# A nanobody against the helix and sheet of an acylphosphatase

The surface to picture lies on an acylphosphatase from a Deltaproteobacteria bacterium, where a helix runs beside the edge of a beta sheet. It mixes hydrophobic side chains with acidic and basic ones, and our binder for it was a nanobody of 114 residues.

The target sequence: MRENDKKAFRFKVTGRVQGVAYRYYAQKKANELGVNGWIRNLSDGSVEGVVEGEEDAAIGFITWCKEGPRMAIVESIDIEPIEVEGFTEFSIKS

The starting nanobody: QVQLVETGGGLVQPGGSLRLSCTASGFTFSNNIATWYRQAPGKQRELVAVIISSGGLTNYTDSVRGRFTISRDNTKNMVYLQMNSLKPEDTAVYYCNVGSPMSWGQGTQVTVSS

Here is the predicted structure of the unmutated complex.
Amino acid sequence: MRENDKKAFRFKVTGRVQGVAYRYYAQKKANELGVNGWIRNLSDGSVEGVVEGEEDAAIGFITWCKEGPRMAIVESIDIEPIEVEGFTEFSIKS
Amino acid sequence: QVQLVETGGGLVQPGGSLRLSCTASGFTFSNNIATWYRQAPGKQRELVAVIISSGGLTNYTDSVRGRFTISRDNTKNMVYLQMNSLKPEDTAVYYCNVGSPMSWGQGTQVTVSS
């Protein structure tokens, strides 16, 4: 059952990841893969968020985050498995 | 300086097995994700397997699912790829990556031929 297969992860991405439309392209990718959650810029220049969805799709989203959009330079990505919360969309937070 | 060293490749017959190893030297273990990629002659590099640092969650490209197993040993800074039931289509140079895709090692050649 799809609900029983859901996984959730908190992620944090560092590098040249703000000012490169990272959050916009992350949201597009999340919608493409059918995953939910949120993403925001942090004051230290990093980007963080949560992704929730079917295991393959959620890992696919995280794999995209490792590369980022064309103008991004990702230096590291930190991932933490978390409990499923039940998100219904993938939103950009400011 | 981060270095990635892949080992364990070789020549095997169809149906055979190989175990690839990847050593990450330098300071790389702030990352929670490790990957194996492969590149066959004349083709683009493709994702093979992914493992998250907790060790509990993995994913594979469809063509290797059920035959390959990715694992990691965080105490030794090692990532592994156990490859069973090898097929000629698995012939490629295999690369690991732990962290940013900015750096690549030399890779390790896997050749599956009778």

Numbering runs sequentially along each chain, without any antibody scheme. No experiment stands behind what follows; the structures and the binding outcomes are all predictions. Each trial made replacements in the best design so far, which I will call the parent. The starting design could not be placed on the target with confidence.

## The three binding loops

In the first trial, Ser30Tyr/Ser54Asn/Thr58Asp, spanning CDR1 and CDR2, was predicted to be about neutral for binding. Neither version had a reliable pose, so there were no contacts to compare, and the parent stayed.

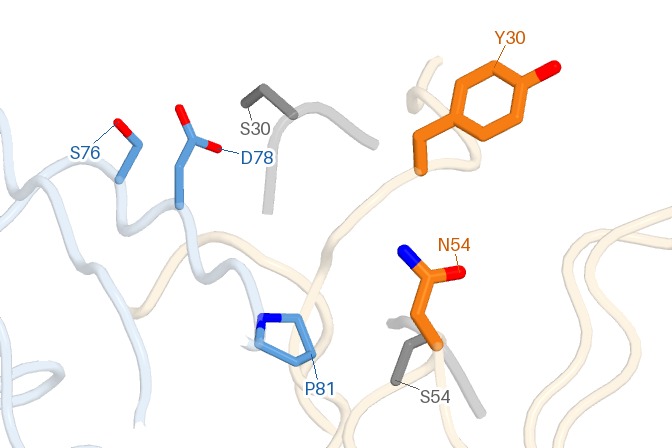
Ser54Asn and Ser30Tyr with the target's Ser76, Asp78 and Pro81; in close-ups, old side chains are gray, new ones orange and target residues blue. Here and below, any dashes link polar atoms that lie close in one sampled model; only those that persist from model to model count as bonds in the text.

Engineered into the parent's CDR2, Asn59His loosened predicted binding. The placement remained uncertain, so contacts offered no explanation.

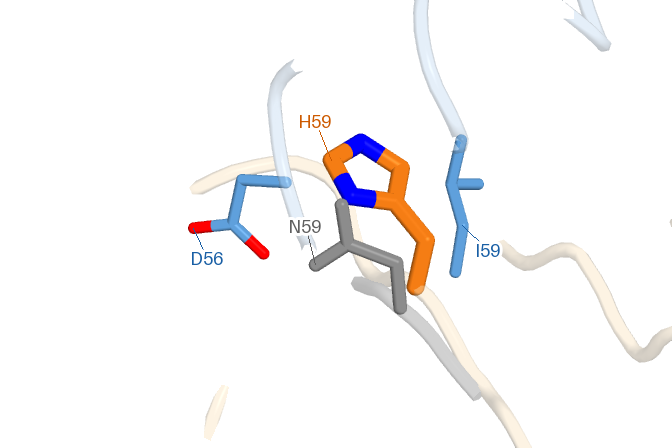
Asn59His with the target's Asp56 and Ile59.

With Ser100Arg made in CDR3, binding was likely to be poorer. A positive charge might seem suited to a surface with so many acids, but again no dependable pose emerged, and the replacement was set aside.

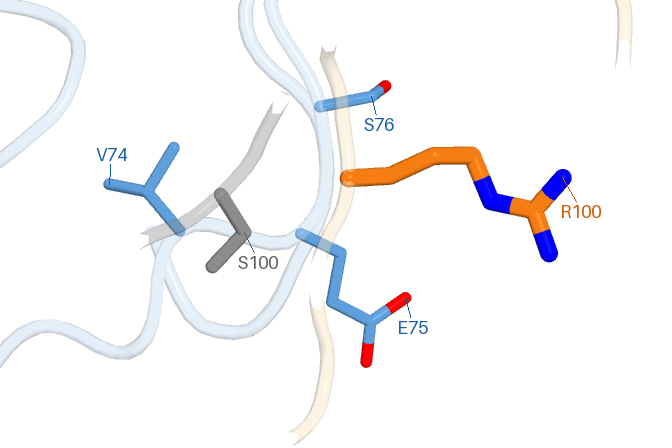
Ser100Arg with the target's Val74, Glu75 and Ser76.

Ser54Arg/Asn59His/Met102Ile came out stronger than the parent in the prediction, and was carried forward. Now we had a pose to read. In CDR2, Arg54 formed salt bridges with the target's Asp78 and Glu80. His59 hydrogen-bonded to Glu55 and Asp56 on the target helix and lay against its Ile59, as suits a ring that is both polar and flat. Ile102, in CDR3, just brushed the target's Lys66 and Glu67. Histidine alone had been unfavorable, so context evidently mattered, and no single replacement can take the credit.

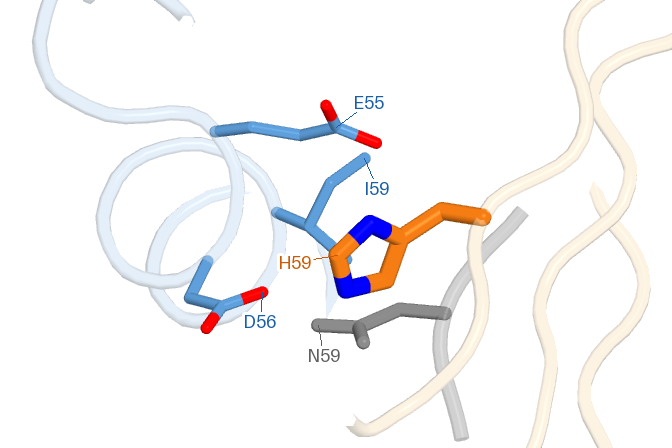
Asn59His with the target's Glu55, Asp56 and Ile59.

## The target helix around Lys66

Predicted affinity after Thr35Arg, in CDR1, was greatly reduced. The threonine had hydrogen-bonded to the target's Lys66, and with arginine the model no longer settled on a pose. A long, positive side chain probably both crowded and repelled that lysine.

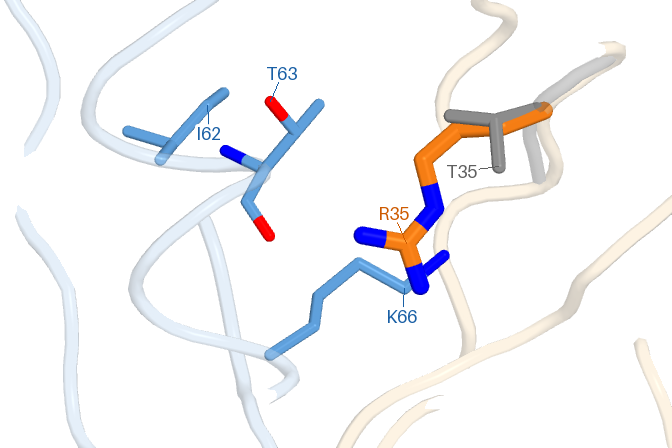
Thr35Arg, laid onto the earlier design's pose, with the target's Ile62, Thr63 and Lys66.

Ile33Ala, also in CDR1, left computed affinity far below the parent's. The isoleucine had rested against the target's Lys66, whose long hydrocarbon stem can serve as a packing surface. Alanine gave no trustworthy pose, perhaps because it was too short to fill that space.

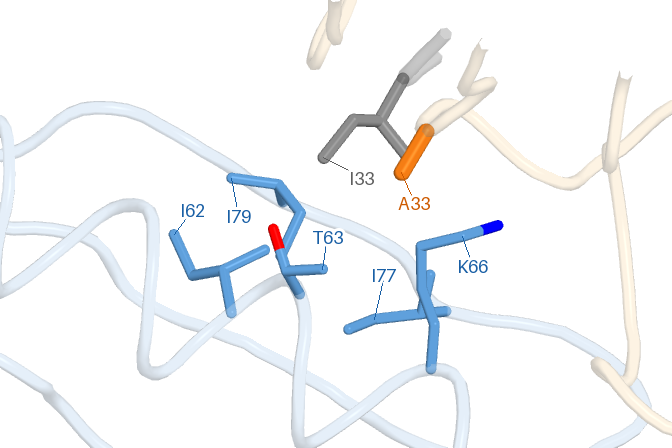
Ile33Ala with the target's Ile62, Thr63, Lys66, Ile77 and Ile79.

Applied to CDR3, Gly99Ala was predicted to be beneficial, and it joined the parent. The glycine had grazed the target's Lys66, while the alanine made no persistent contact, so the contacts did not explain the gain. One possibility is that alanine, with its more restricted backbone, steadied the loop.

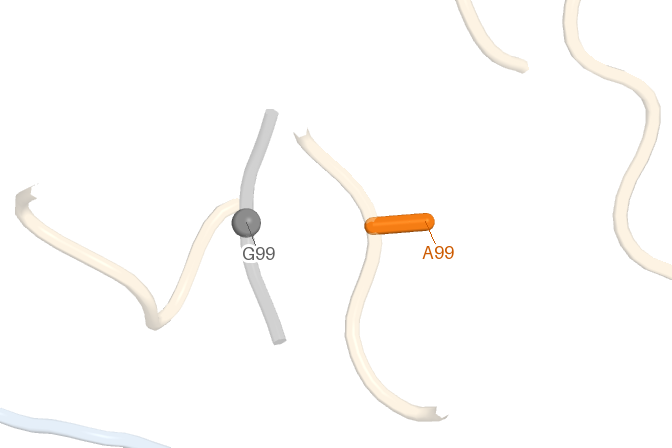
Gly99Ala, with no target residue close enough to be drawn.

## CDR2 and the face of the sheet

Built into CDR2, Ser53Gly/Leu57Phe tightened modelled binding, and both were kept. Leu57 had packed against the target's Phe9; the broader phenylalanine ring covered Lys7 and Pro81 there as well. Gly53 lightly touched the target's Ile79 and Glu80, where serine had made no lasting contact. The binder's Asn32 and Arg54 also gained hydrogen bonds to Glu80, the latter involving backbone. The ring may have added buried surface while glycine let the loop approach, but they were not tested separately.

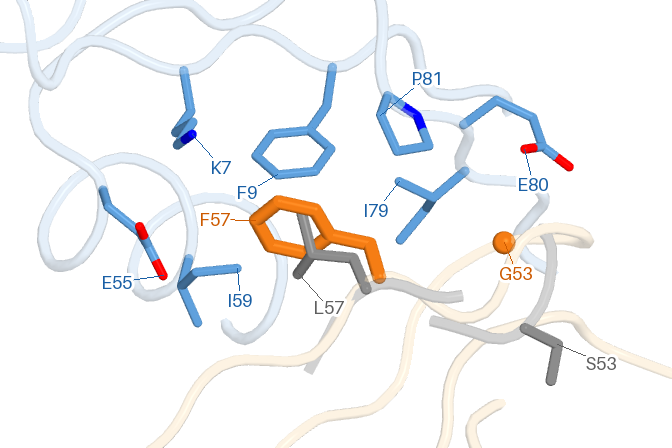
Leu57Phe and Ser53Gly with the target's Lys7, Phe9, Glu55, Ile59, Ile79, Glu80 and Pro81.

With Ile52Leu in the same loop, binding was expected to be poorer. Leucine kept the isoleucine's packing on the target's Phe9 and Ile79 and even reached Pro81. However, the binder's Asn32 lost its hold on the target's Asp78 and its hydrogen bond to the backbone of Ile79. Moving a side-chain branch apparently disturbed the neighboring fit, and isoleucine stayed.

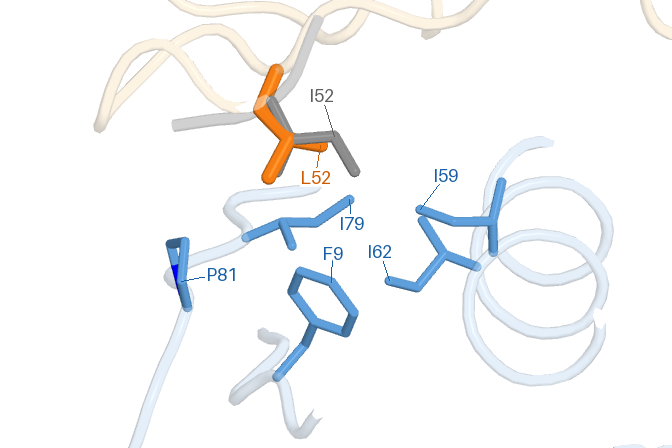
Ile52Leu with the target's Phe9, Ile59, Ile62, Ile79 and Pro81.

Arg54Gln and the parent were roughly equivalent in predicted binding, so the parent stood. Glutamine gave up the salt bridges to the target's Asp78 and Glu80, along with the packing and backbone hydrogen bond at Glu80. The binder's Asn32 lost its hydrogen bonds to those acids too. But the arginine had also sat near the target's Arg10, and relief of that repulsion may have offset the losses. Exposed salt bridges can be worth less than they look.

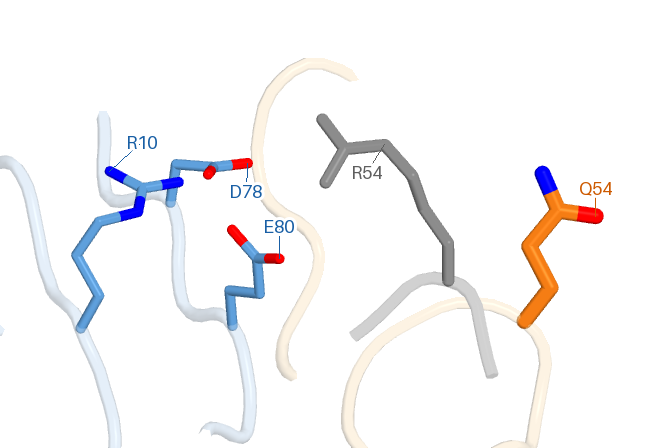
Arg54Gln with the target's Arg10, Asp78 and Glu80.

## The edge strand and its neighbors

Computed affinity after Ser100Arg, tried on this later parent, was improved, and the arginine was carried forward. Serine had packed on the target's Glu75, whereas arginine only skimmed Ser76, Ile77 and Asp78. The more telling change was at the binder's Ile102, which left the target's Glu67, settled against Val74 and Glu75, and made a backbone-to-backbone hydrogen bond with Glu75. The binder's Asn32 gave up packing on the target's Asp78 and Ile79. I infer that CDR3 became better seated along the strand, a benefit that was unavailable in the poorly placed starting design.

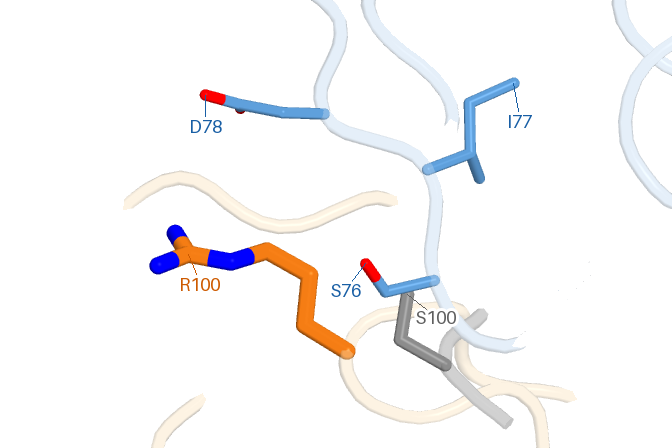
Ser100Arg, with the old binder laid onto the new pose, beside the target's Ser76, Ile77 and Asp78.

Ile33Glu/Val50Ile/Arg54Glu retained about the parent's predicted affinity and was not adopted. Glu33 still packed on the target's Ile79 and added a salt bridge to Lys66. In CDR2, Ile50 lay against the target's Ile59 as valine had, while Glu54 lost the arginine's backbone hydrogen bond to Glu80. The binder's Asn32 regained packing on the target's Asp78. Gains and losses may have cancelled, but the result suggested that length mattered more than hydrophobicity at position 33.

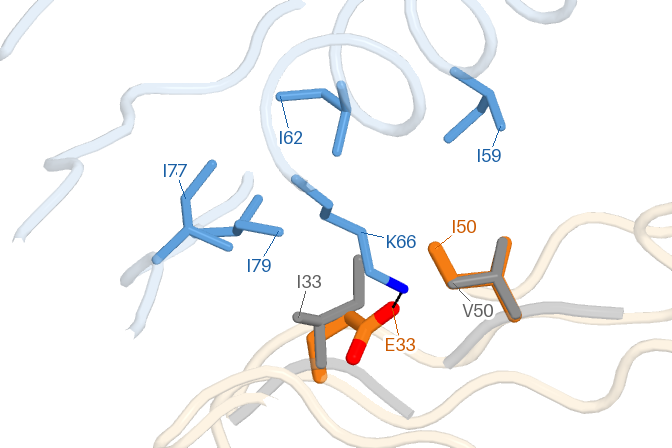
Ile33Glu and Val50Ile with the target's Ile59, Ile62, Lys66, Ile77 and Ile79.

Applied together, Ile52Thr/Phe57Leu/Ile102Ser were predicted to be highly detrimental. In the parent, Ile52 and Phe57 had covered the patch around the target's Phe9, and Ile102 had lain against its Lys66 and Val74 through Ser76. All became smaller or more polar, and the pose became unreliable. Lost hydrophobic packing is a plausible cause, though we cannot apportion it.

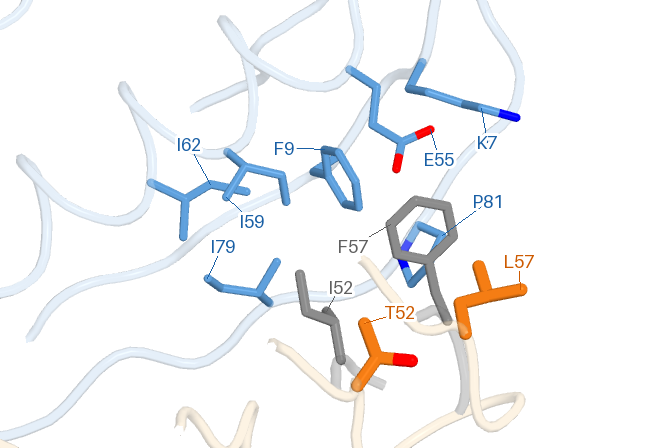
Phe57Leu and Ile52Thr, laid onto the earlier design's pose, with the target's Lys7, Phe9, Glu55, Ile59, Ile62, Ile79 and Pro81.

Introduced into CDR1, Asn32Ser/Thr35Asn greatly loosened modelled binding. Ser32 lost the asparagine's light touch on the target's Ile77, and Asn35 merely grazed Lys66 where threonine had hydrogen-bonded to it. The binder's Arg54 also lost its backbone hydrogen bond to the target's Glu80. Being polar did not seem enough at position 35, although the other replacement may have shared the blame.

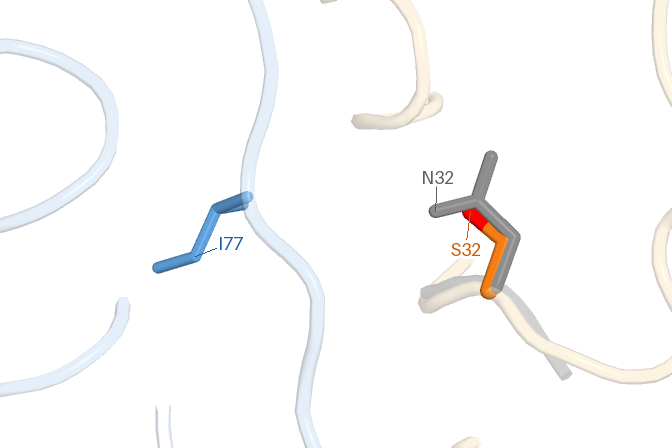
Asn32Ser with the target's Ile77.

With Ile102Asn alone in CDR3, binding was likely to be poorer. Asparagine made only glancing contact with the target's Lys66 and Val74, losing the isoleucine's close packing and its backbone hydrogen bond with Glu75. A hydrophobic side chain here probably helped hold the main chain in position to pair.

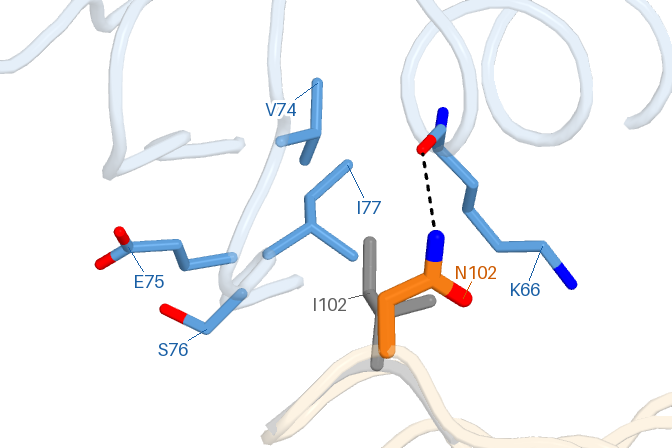
Ile102Asn with the target's Lys66, Val74, Glu75, Ser76 and Ile77.

Ala99Gln was far weaker than the parent in the prediction. By this stage, Ala99 packed on the target's Ile77 and paired with it backbone to backbone. With glutamine the nanobody took a different pose, in which that residue met the target's Pro81. The original site seemingly had room for a methyl group but not for glutamine.

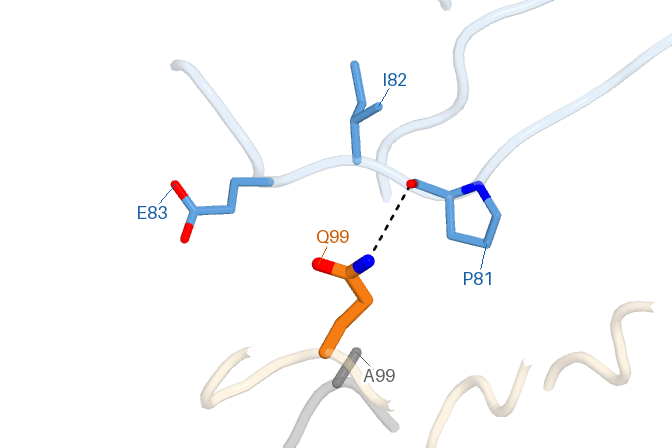
Ala99Gln, with the old binder laid onto the new pose, beside the target's Pro81, Ile82 and Glu83.

## Between helix and sheet

Predicted affinity after Asn31Phe/Ile33Gly/Ile52Lys was sharply reduced, and no convincing pose remained. Asn31, in CDR1, had only brushed the target's Ile79 and Glu80, but both isoleucines had packed on Ile79, with Ile52 also meeting Phe9. Removing one side chain and putting a charge on the other probably spoiled this hydrophobic contact; the phenylalanine's part was unclear.

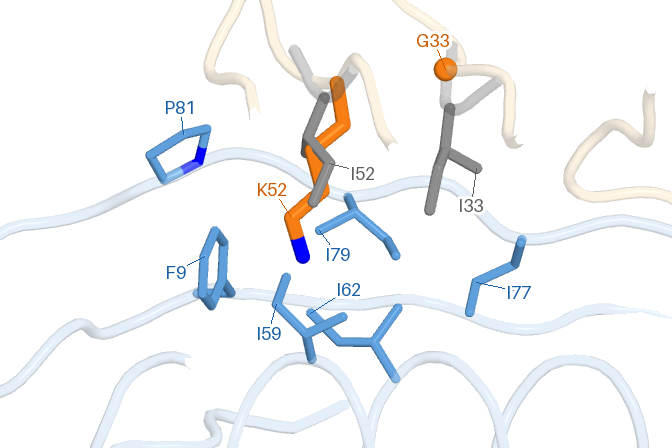
Ile52Lys and Ile33Gly, laid onto the earlier design's pose, with the target's Phe9, Ile59, Ile62, Ile77, Ile79 and Pro81.

Thr35Leu left computed affinity diminished against the parent. Leucine packed on the target's Lys66 but could not replace the threonine's hydrogen bond. The binder's Ile102 also lost its packing on the target's Val74 and Glu75 and its backbone pairing there. Together with arginine and asparagine, this pointed to a site that favored a compact side chain with a well-placed hydroxyl.

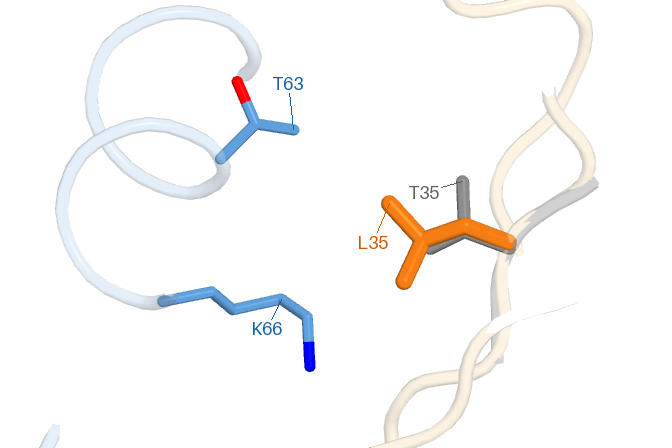
Thr35Leu with the target's Thr63 and Lys66.

Applied to CDR2, Ile52Thr/Gly53Gln was predicted to be strongly detrimental. Thr52 touched the target's Pro81 in place of Phe9 and Ile79, while Gln53 hydrogen-bonded to the backbone of Ile79, which glycine had only skimmed. The binder's Phe57 traded the target's Pro81 for Ile59, and Arg54 lost its backbone hydrogen bond to Glu80. A new salt bridge joined the binder's framework Arg65 to the target's Asp56, but the added polar contacts apparently could not repay the disrupted packing.

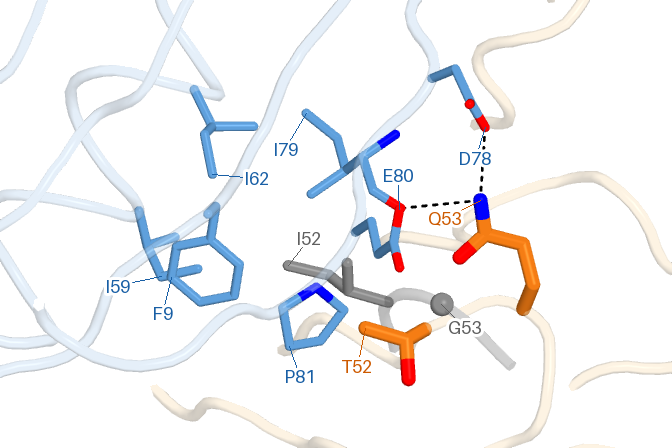
Ile52Thr and Gly53Gln with the target's Phe9, Ile59, Ile62, Asp78, Ile79, Glu80 and Pro81.

## The whole interface

The best design overall carried Ser53Gly/Ser54Arg/Leu57Phe/Asn59His/Gly99Ala/Ser100Arg/Met102Ile. It was predicted to bind far better than the starting nanobody, with a confidently modelled interface.

Its sequence: QVQLVETGGGLVQPGGSLRLSCTASGFTFSNNIATWYRQAPGKQRELVAVIIGRGGFTHYTDSVRGRFTISRDNTKNMVYLQMNSLKPEDTAVYYCNVARPISWGQGTQVTVSS

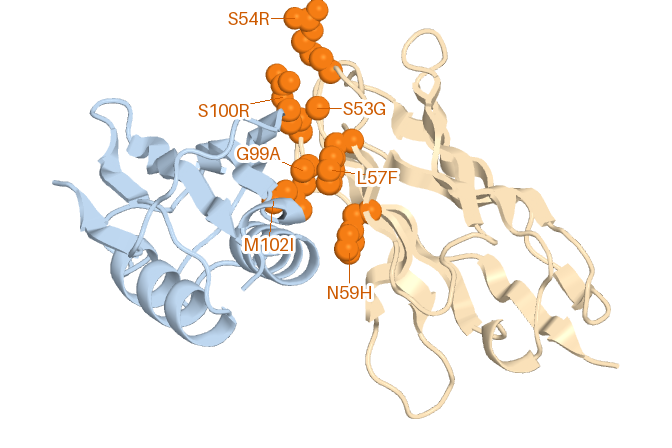
The final complex, with the target pale blue, the binder pale orange and side chains that differ from the start as orange spheres.

So what did this target want? On the sheet, the predictions favored hydrophobic cover for its Phe9, Ile79 and Pro81, supplied by the binder's Ile52 and Phe57, with glycine at 53 and a side chain longer than alanine at 33. Along the edge strand, they favored backbone pairing with the target's Ile77 and Glu75, through a small Ala99 and a hydrophobic Ile102. Arg100 helped only in a design that already had a pose.

On the helix, the favored design offered the target's Lys66 hydrogen bonds from the binder's Thr35, Tyr37 and Asn97. Its His59 met the target's Glu55 and Asp56, and its Val50 packed on the target's Ile59. The binder's Asp62 remained near the like-charged Asp56 of the target, an untested blemish, and position 54 appeared tolerant of different charges.

The predictions argued against larger side chains at binder positions 35 and 99, against stripping position 33 down, against reshaping Ile52, and against trading the hydrophobic packing at 52 or 102 for polar groups.